# An antibody interface with a Sphingomonas DUF6894 protein

Our target is a DUF6894 domain-containing protein from an unclassified Sphingomonas, or possibly one domain of it. The site of interest spans helices, strands and loops, and mixes hydrophobic side chains with acidic ones.

Target sequence: MTIYFFNIIEGDEYISDLEGIDCSDLAAVQKAAIAGASGLIAEAMKKGEQDYRGRFEVADERGATVLSLAFACPITIKIIPPLAKES

The binder is an antibody Fv, which starts as: VH: EVQLVESGGGLVKPGGSLRLSCAASGFRLFIYAMNWVRQAPGKGLEWVGRIRNFMNGSPTDYAAPVKGRFTISRDDSKNTLYLQMNSLKSEDTAVYYCTTDPSPISGDPLNGYWGQGTLVTVSS VL: QSVLTQPPSVSGAPGQRVTISCTGSSSNIGGGNYVYWYQQLPGTAPKLIIYGNNNRPSGVPDRFSASKSGPSASLAITGLQAEDEADYYCQSFDSSLNYGMVFGTGTKVTVL

Computed backbone of the complex, before any changes:
């Protein structure tokens, strides 16, 4: 198990992951990044955002990037008014 | 600018409940492991508990004196950390701080960053 | 509850060097866990001044330095100044707390 840091680029913001995640190998790193992206998209939906995009820059303990994973999701949620009338 | 602002402190009787909030602004809370740390008047720092970051699934751990009585939660979409305190005792009287976990990796200003604290007084 | 042991106080004249010891156990510092140091000025929140045993955050003067050996750590303040008068806490993570925080007992630094 090795600790990997899932740093994120969102627009012009760089967000450092100071905690890290223990992963057994790079395949586990990729799974964690994909799961993380899915969760971030869900949080963006809760906030009412209409588009969410970012990129993971996953680093090892030496600071070397071991995975770069971009994601983008347009989000459209509309409240459809009830049918007001009808015969 | 970056802030962590605790609120919700006040006077409460023994056996009562109180909910503290820690609002983050100027940065996104979701990637940080967050702690509650308390300091009784004139005393040292005492860890209360931690909630790990979103990537780790936000599990919690607590210090023995509060386990079963206090619950830490987070709402990353609101950029806010919570501490629910139940069955309060006089020994819970303290200033309560929220803080990011420190890390050996970077001199990032949000490494080991603390709010200003909110006072909780438990008194008959 | 686990605690890191610090002297209750140390003092020095302006310009002098003071050191603050921090002694832990095999479940924390002695187990290889990192040490952090905080400065708390009167009436304020703690501020991180050393991370990862011996690194300074941006903005912390180089007269603050730290080291770690076995279960013990040490903070040194050289060129002691009046504004250094504060409480200082060491902190590590403790395996018995599922790597939750453990703090030192705190040391008051007095500038004579």
């Amino acid at each position: 198990m090795t600790i990997y840091f899932f740093n994120i680029i969102e627009g012009d913001e760089y967000i450092s992951d100071l905690e890290g995640i223990d992963c057994s190998d790079l395949a586990a790193v990729q799974k964690a990044a994909i799961a993380g992206a899915s969760g971030l998209i869900a949080e963006a939906m809760k906030k009412g955002e209409q588009d969410y995009r970012g990129r993971f820059e996953v680093a090892d303990e030496r600071g070397a990037t071991v995975l770069s994973l971009a994601f983008a999701c347009p989000i459209t949620i509309k409240i459809i008014p009830p049918l007001a009338k009808e015969s | 600018e970056v802030q962590l602002v605790e609120s919700g402190g006040g006077l409460v009787k023994p056996g009562g409940s109180l909910r503290l909030s820690c609002a983050a602004s100027g940065f996104r809370l979701f990637i940080y492991a967050m702690n509650w740390v308390r300091q009784a008047p004139g005393k040292g720092l005492e860890w209360v508990g931690r909630i790990r970051n979103f990537m780790n699934g936000s599990p919690t751990d607590y210090a023995a004196p509060v386990k079963g009585r206090f619950t830490i939660s987070r709402d990353d979409s609101k950029n806010t950390l919570y501490l629910q305190m139940n069955s309060l005792k006089s020994e819970d009287t303290a200033v309560y701080y929220c803080t990011t976990d420190p890390s050996p990796i970077s001199g990032d200003p949000l490494n080991g960053y603390w709010g200003q604290g909110t006072l909780v007084t438990v008194s008959s | 509850q686990s605690v890191l042991t610090q002297p209750p106080s140390v003092s020095g004249a302006p310009g002098q060097r003071v050191t603050i010891s921090c002694t832990g156990s095999s479940s924390n510092i002695g187990g290889g866990n990192y040490v952090y140091w905080y400065q708390q000025l009167p009436g304020t929140a703690p501020k991180l001044i050393i991370y990862g045993n011996n690194n300074r955050p941006s903005g912390v003067p180089d007269r603050f330095s730290a080291s770690k050996s076995g279960p013990s750590a040490s903070l040194a303040i050289t060129g002691l100044q009046a504004e250094d008068e504060a409480d200082y806490y060491c902190q590590s993570f403790d395996s018995s707390l599922n790597y939750g925080m453990v703090f030192g007992t705190g040391t008051k630094v007095t500038v004579l």

Numbering runs sequentially along each chain, and binder residues are marked heavy-chain or light-chain. Every structure and every effect described here is computed by prediction, and none is measured.

## CDR-H1 and the neighbouring loops

The starting design has no reliable placement on the target, so we cannot say what its residues touch. What do the heavy-chain swaps I31G, N56T and I105Y, one in each CDR, do to recognition?

Predicted recognition suffers, and we keep the starting design. This variant has no reliable placement either, so contacts offer no explanation.

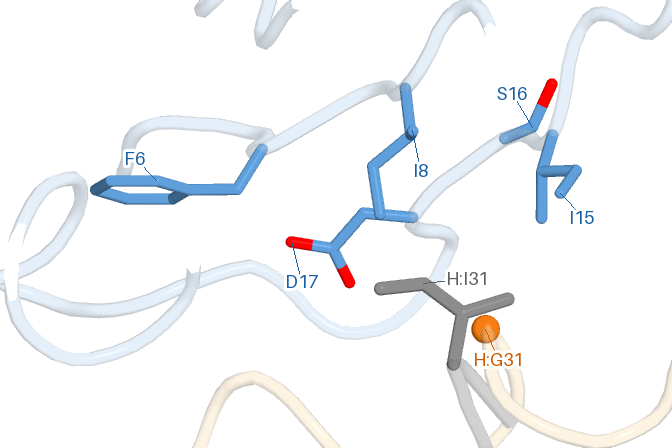
Heavy-chain I31G is shown with target Phe6, Ile8 and Ile15, with the old side chain gray, the new one orange and target residues blue. In every panel, a dashed line is a polar contact in that particular model; only those that persist from model to model count as bonds in the text.

Return to heavy-chain Ile31 in CDR-H1 and Asn56 in CDR-H2, whose partners are still undefined. Do I31Y and N56Y leave affinity intact?

Predicted affinity actually increases greatly, and this becomes the running best. Heavy-chain Tyr31 lies against target Ile8, Glu10, Ile15 and Leu40 and hydrogen-bonds to Glu10. Heavy-chain Tyr56 covers target Glu19, Gly20 and Ile21 and hydrogen-bonds to the Gly20 backbone. Rings with polar tips plausibly suit these mixed patches, though we cannot divide the credit between them.

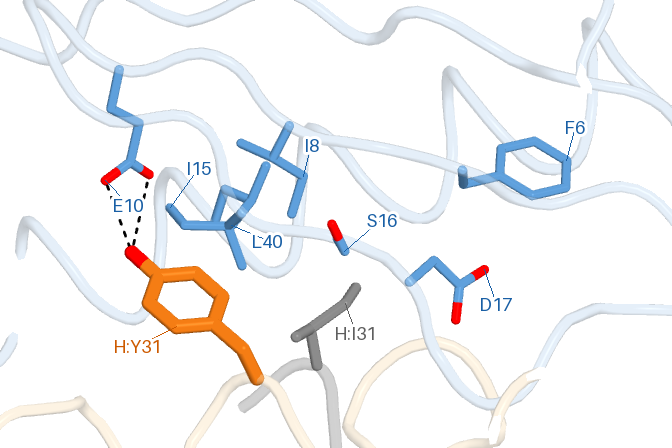
Heavy-chain I31Y is shown with target Ile8, Glu10, Ile15 and Leu40.

Heavy-chain Arg28 forms a salt bridge with target Glu43 but sits near the similarly charged Lys47. Heavy-chain Ser58 and light-chain Gly31 make no consistent contact. Should a design with heavy-chain R28K and S58G plus light-chain G31A keep, gain or lose binding?

It is predicted to gain binding, and all three swaps carry forward. Yet heavy-chain Lys28 loses the salt bridge and stays near target Lys47, the other two positions still find no steady partner, and heavy-chain Tyr56 loses its packing against target Gly20. The contacts do not explain this gain.

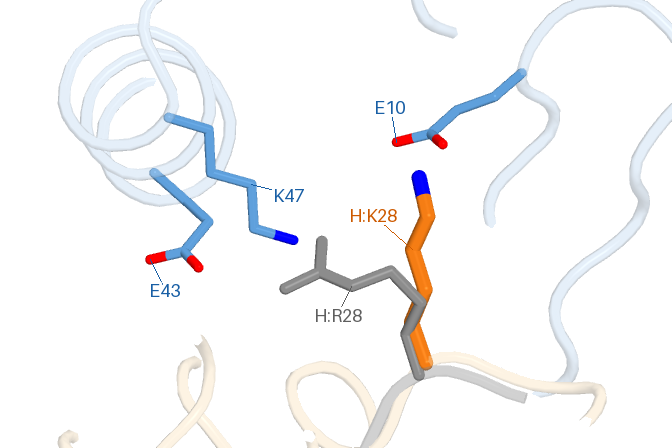
Heavy-chain R28K is shown with target Glu10, Glu43 and Lys47.

Heavy-chain Tyr32 rests on target Leu18. Would Y32P bind better or worse than the running best?

Far worse, by prediction, and the antibody no longer has a dependable placement. Proline removes the aromatic ring and restricts the backbone, so it may both uncover target Leu18 and distort CDR-H1.

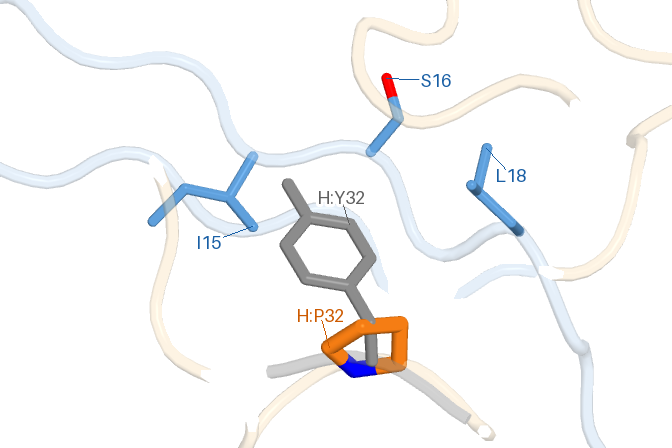
Heavy-chain Y32P, laid onto the earlier design's pose, is shown with target Ile15, Ser16 and Leu18.

## CDR-H3 and the contacts around target Leu18

Heavy-chain Asn111, in CDR-H3, only grazes that same leucine. How does N111S affect recognition?

Predicted recognition improves, giving a new running best. Heavy-chain Ser111 also just brushes target Leu18, so contacts leave the gain unexplained. Perhaps the smaller side chain fits its own loop better.

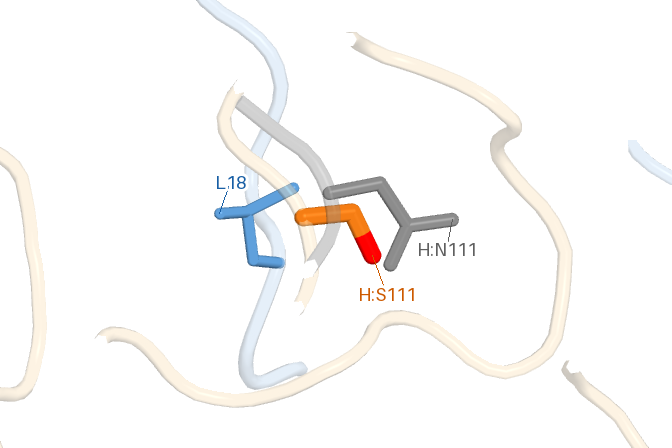
Heavy-chain N111S is shown with target Leu18.

Heavy-chain Tyr31 meets target Ile8, Ile15 and Leu40 and hydrogen-bonds to Glu10, while heavy-chain Tyr32 covers target Leu18. Light-chain Tyr34, in CDR-L1, hydrogen-bonds to target Glu61. Does affinity survive heavy-chain Y31F and Y32K with light-chain Y34L?

No, predicted affinity drops sharply, and no trustworthy arrangement emerges. Two hydrogen-bonding hydroxyls disappear and a charge replaces a ring beside a leucine. Any of these could be responsible.

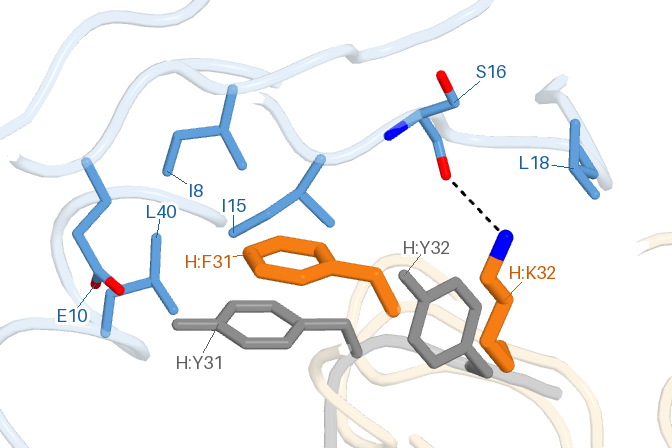
Heavy-chain Y31F and Y32K are shown with target Ile8, Glu10, Ile15, Leu18 and Leu40.

Heavy-chain Lys28 remains near target Lys47, and heavy-chain Ile105, in CDR-H3, presses against target Phe5 and Glu61. Do you expect K28Q with I105H to keep, gain or lose binding?

The prediction is a large loss. Heavy-chain Gln28 gains a hydrogen bond to target Lys47, but heavy-chain His105 retains only target Phe5. Heavy-chain Asp108 also stops packing against target Ser16, and light-chain Tyr34 loses its bond to target Glu61. This suggests a disturbance around CDR-H3, although neither swap is tested alone.

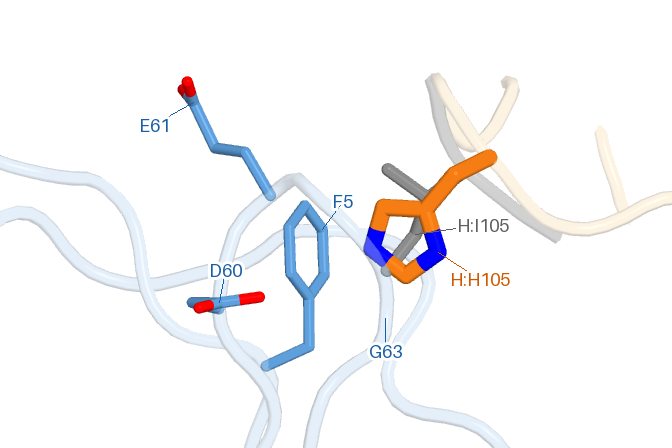
Heavy-chain I105H is shown with target Phe5, Asp60, Glu61 and Gly63.

In CDR-H2, heavy-chain Arg52 makes a salt bridge with target Glu19, and heavy-chain Met55 nestles among target Phe6, Ile21, Gly36 and Phe56. In CDR-H3, heavy-chain Ser103 touches target Leu18. Would R52K, M55L and S103M together bind better or worse than the running best?

Predicted binding is far worse, with no dependable placement. Branched leucine may fit the hydrophobic cluster less well than flexible methionine, or the longer residue at heavy-chain 103 may crowd the target. We cannot separate the three swaps.

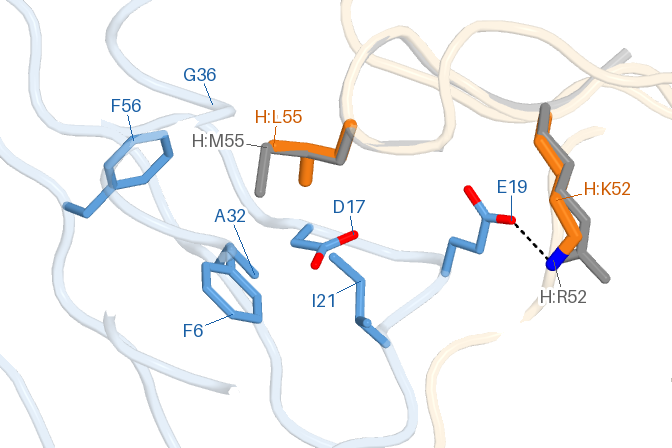
Heavy-chain M55L and R52K are shown with target Phe6, Glu19, Ile21, Gly36 and Phe56.

Heavy-chain Ala33, in CDR-H1, sits against target Glu19, while heavy-chain Leu110, in CDR-H3, scarcely reaches target Leu18. What happens to recognition with A33G and L110Y?

Predicted recognition suffers badly, despite new contacts. The heavy-chain Gly33 backbone hydrogen-bonds to target Glu19, which heavy-chain Asp101 now touches, and heavy-chain Tyr110 and Ser111 lie against target Leu18. Meanwhile, heavy-chain Asp108 loses its packing with target Ser16. Glycine's flexibility or the crowding of two acids might outweigh the additions, but the contacts give no clear answer.

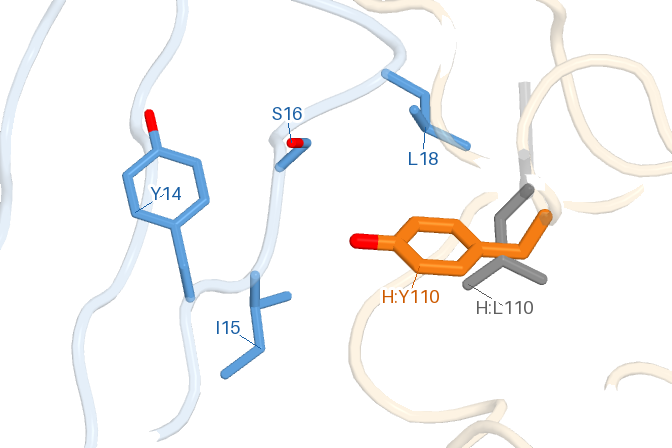
Heavy-chain L110Y is shown with target Tyr14, Ile15, Ser16 and Leu18.

Heavy-chain Tyr56 lies on target Glu19 and Ile21 and bonds to the Gly20 backbone. Heavy-chain Ser103 and Pro104 meet target Leu18 and Phe5, respectively. Do Y56I, S103F and P104W leave affinity intact?

No, predicted affinity falls steeply, and the antibody's position becomes uncertain. Two bulky rings may overfill the CDR-H3 contact, though losing the proline's rigidity or the CDR-H2 ring could matter too.

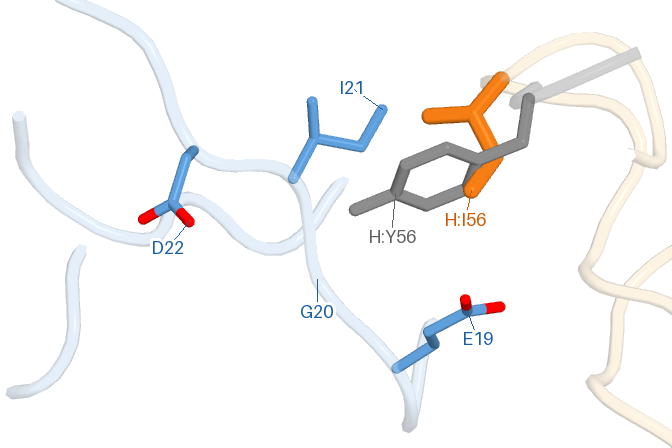
Heavy-chain Y56I is shown with target Glu19, Gly20, Ile21 and Asp22.

## CDR-H2 and the surrounding contacts

Consider heavy-chain Arg52 alone, with its packing and salt bridge to target Glu19. Is R52H likely to keep, gain or lose binding?

It is predicted to keep it, and the running best stays unchanged. Heavy-chain His52 touches and hydrogen-bonds to target Glu19, and heavy-chain Asp101 gains contact with target Leu18. A hydrogen bond can apparently stand in for the salt bridge here.

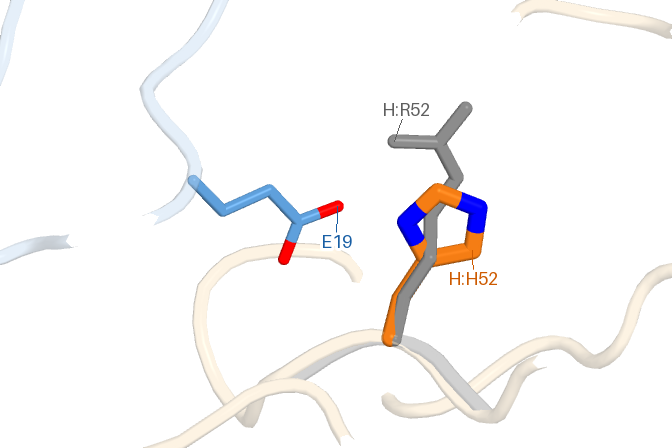
Heavy-chain R52H is shown with target Glu19.

Heavy-chain Phe54 lies against target Ile8 and the helical Gly36, Gly39 and Leu40. Would F54Y, with heavy-chain R52K at the bridge to target Glu19, bind better or worse than the running best?

Worse, according to the prediction. Heavy-chain Lys52 preserves the salt bridge, while heavy-chain Tyr54 loses target Gly39 and keeps the other three partners. A hydroxyl may fit poorly against this nonpolar surface, but the lysine could also contribute.

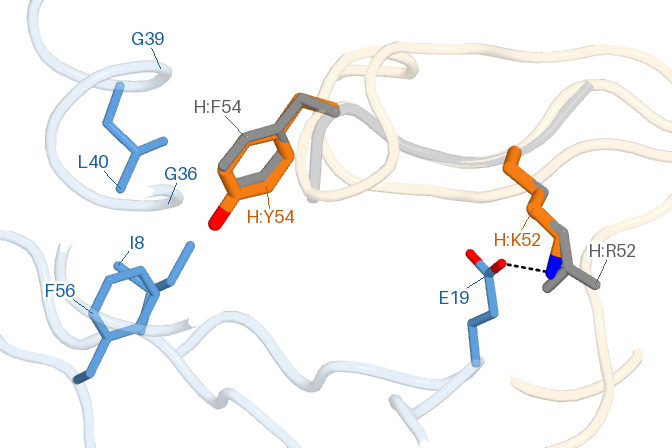
Heavy-chain F54Y and R52K are shown with target Ile8, Glu19, Gly36, Gly39 and Leu40.

Recall that heavy-chain Tyr31 bonds to target Glu10 beside a hydrophobic patch, heavy-chain Arg52 pairs with target Glu19, and heavy-chain Leu110 skims target Leu18. How does recognition respond to Y31L, R52I and L110Y?

Predicted recognition suffers greatly, leaving no reliable placement. Leucine and isoleucine side chains cannot hydrogen-bond to the glutamates, which is a plausible cause. However, heavy-chain L110Y also appears in an earlier large loss and may share the blame.

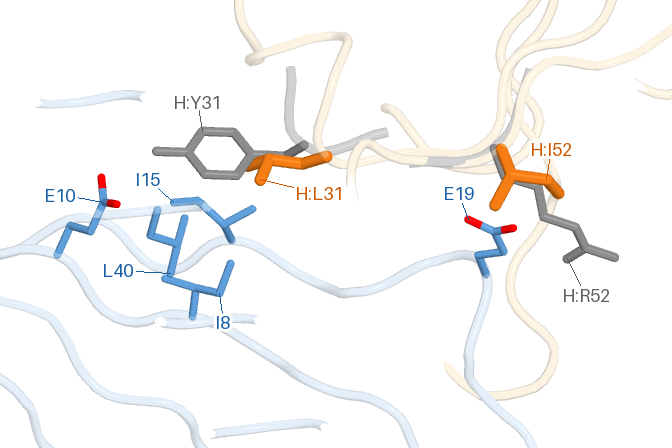
Heavy-chain Y31L and R52I, laid onto the earlier design's pose, are shown with target Ile8, Glu10, Ile15, Glu19 and Leu40.

Heavy-chain Phe54 covers target Ile8 and the adjacent helix, while heavy-chain Asp108 touches and hydrogen-bonds to target Ser16. Is affinity intact after F54E and D108Q?

No, predicted affinity drops a long way, and the complex has no well-defined arrangement. Burying a charge against a nonpolar patch is probably costly, although altering the partner of target Ser16 may add to the loss.

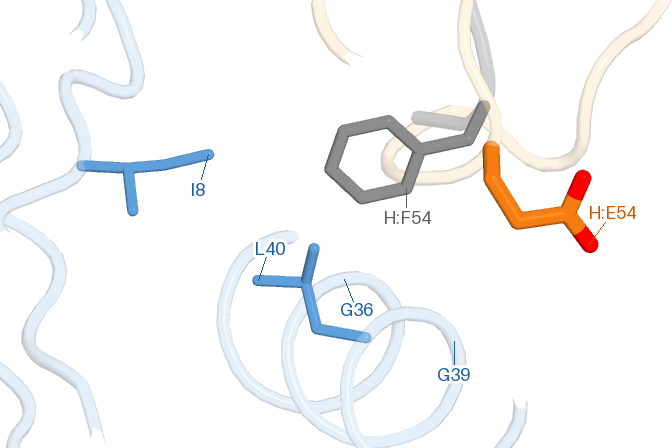
Heavy-chain F54E is shown with target Ile8, Gly36, Gly39 and Leu40.

Heavy-chain Tyr56 rests on target Glu19 and Ile21 and hydrogen-bonds to the Gly20 backbone. Would Y56F, which removes only the hydroxyl, bind better or worse than the running best?

Neither: predicted binding is about the same, and the tyrosine stays. Heavy-chain Phe56 keeps both packing partners without the hydrogen bond, suggesting that this bond contributes little.

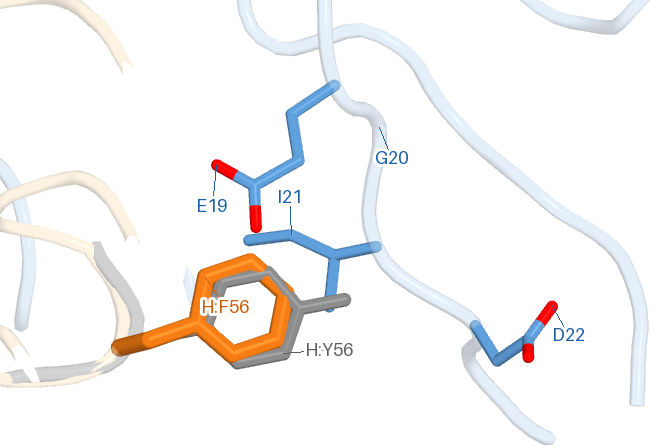
Heavy-chain Y56F is shown with target Glu19, Gly20, Ile21 and Asp22.

## The whole interface

The overall best design carries heavy-chain R28K, I31Y, N56Y, S58G and N111S with light-chain G31A. It is predicted to bind far better than the start, through a confidently modelled interface.

Its sequence: VH: EVQLVESGGGLVKPGGSLRLSCAASGFKLFYYAMNWVRQAPGKGLEWVGRIRNFMYGGPTDYAAPVKGRFTISRDDSKNTLYLQMNSLKSEDTAVYYCTTDPSPISGDPLSGYWGQGTLVTVSS VL: QSVLTQPPSVSGAPGQRVTISCTGSSSNIGAGNYVYWYQQLPGTAPKLIIYGNNNRPSGVPDRFSASKSGPSASLAITGLQAEDEADYYCQSFDSSLNYGMVFGTGTKVTVL

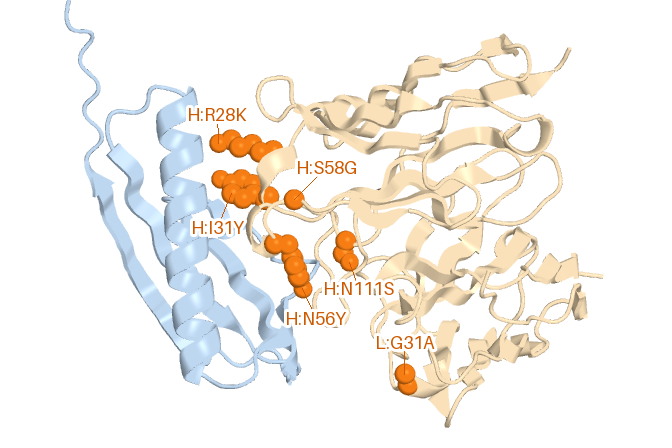
The final complex is shown with the target pale blue, the binder pale orange and side chains that differ from the start as orange spheres.

So what does this target want? The predictions favor an interface carried mainly by the heavy chain, with aromatic residues at heavy-chain 31 and 56, whose tyrosines together bring the largest gain. Tyrosine at 31 serves both a hydrophobic patch and target Glu10, while phenylalanine does about as well at 56.

They also favor keeping nonpolar heavy-chain Phe54 and Met55 against the target's helix and strands, and a hydrogen-bond donor, arginine or histidine, at heavy-chain 52 for target Glu19. Heavy-chain Tyr32 covers target Leu18, and nearby serine is preferred to asparagine at heavy-chain 111. Heavy-chain Pro104 and Ile105 offer nonpolar surface to target Phe5, while heavy-chain Asp108 and light-chain Tyr34 hydrogen-bond to target Ser16 and Glu61, respectively.

The predictions argue directly against proline at heavy-chain 32. Less certainly, because the swaps come in groups, they disfavor added polarity at heavy-chain 54, bulkier residues in CDR-H3, and stripping the target's glutamates of their polar partners.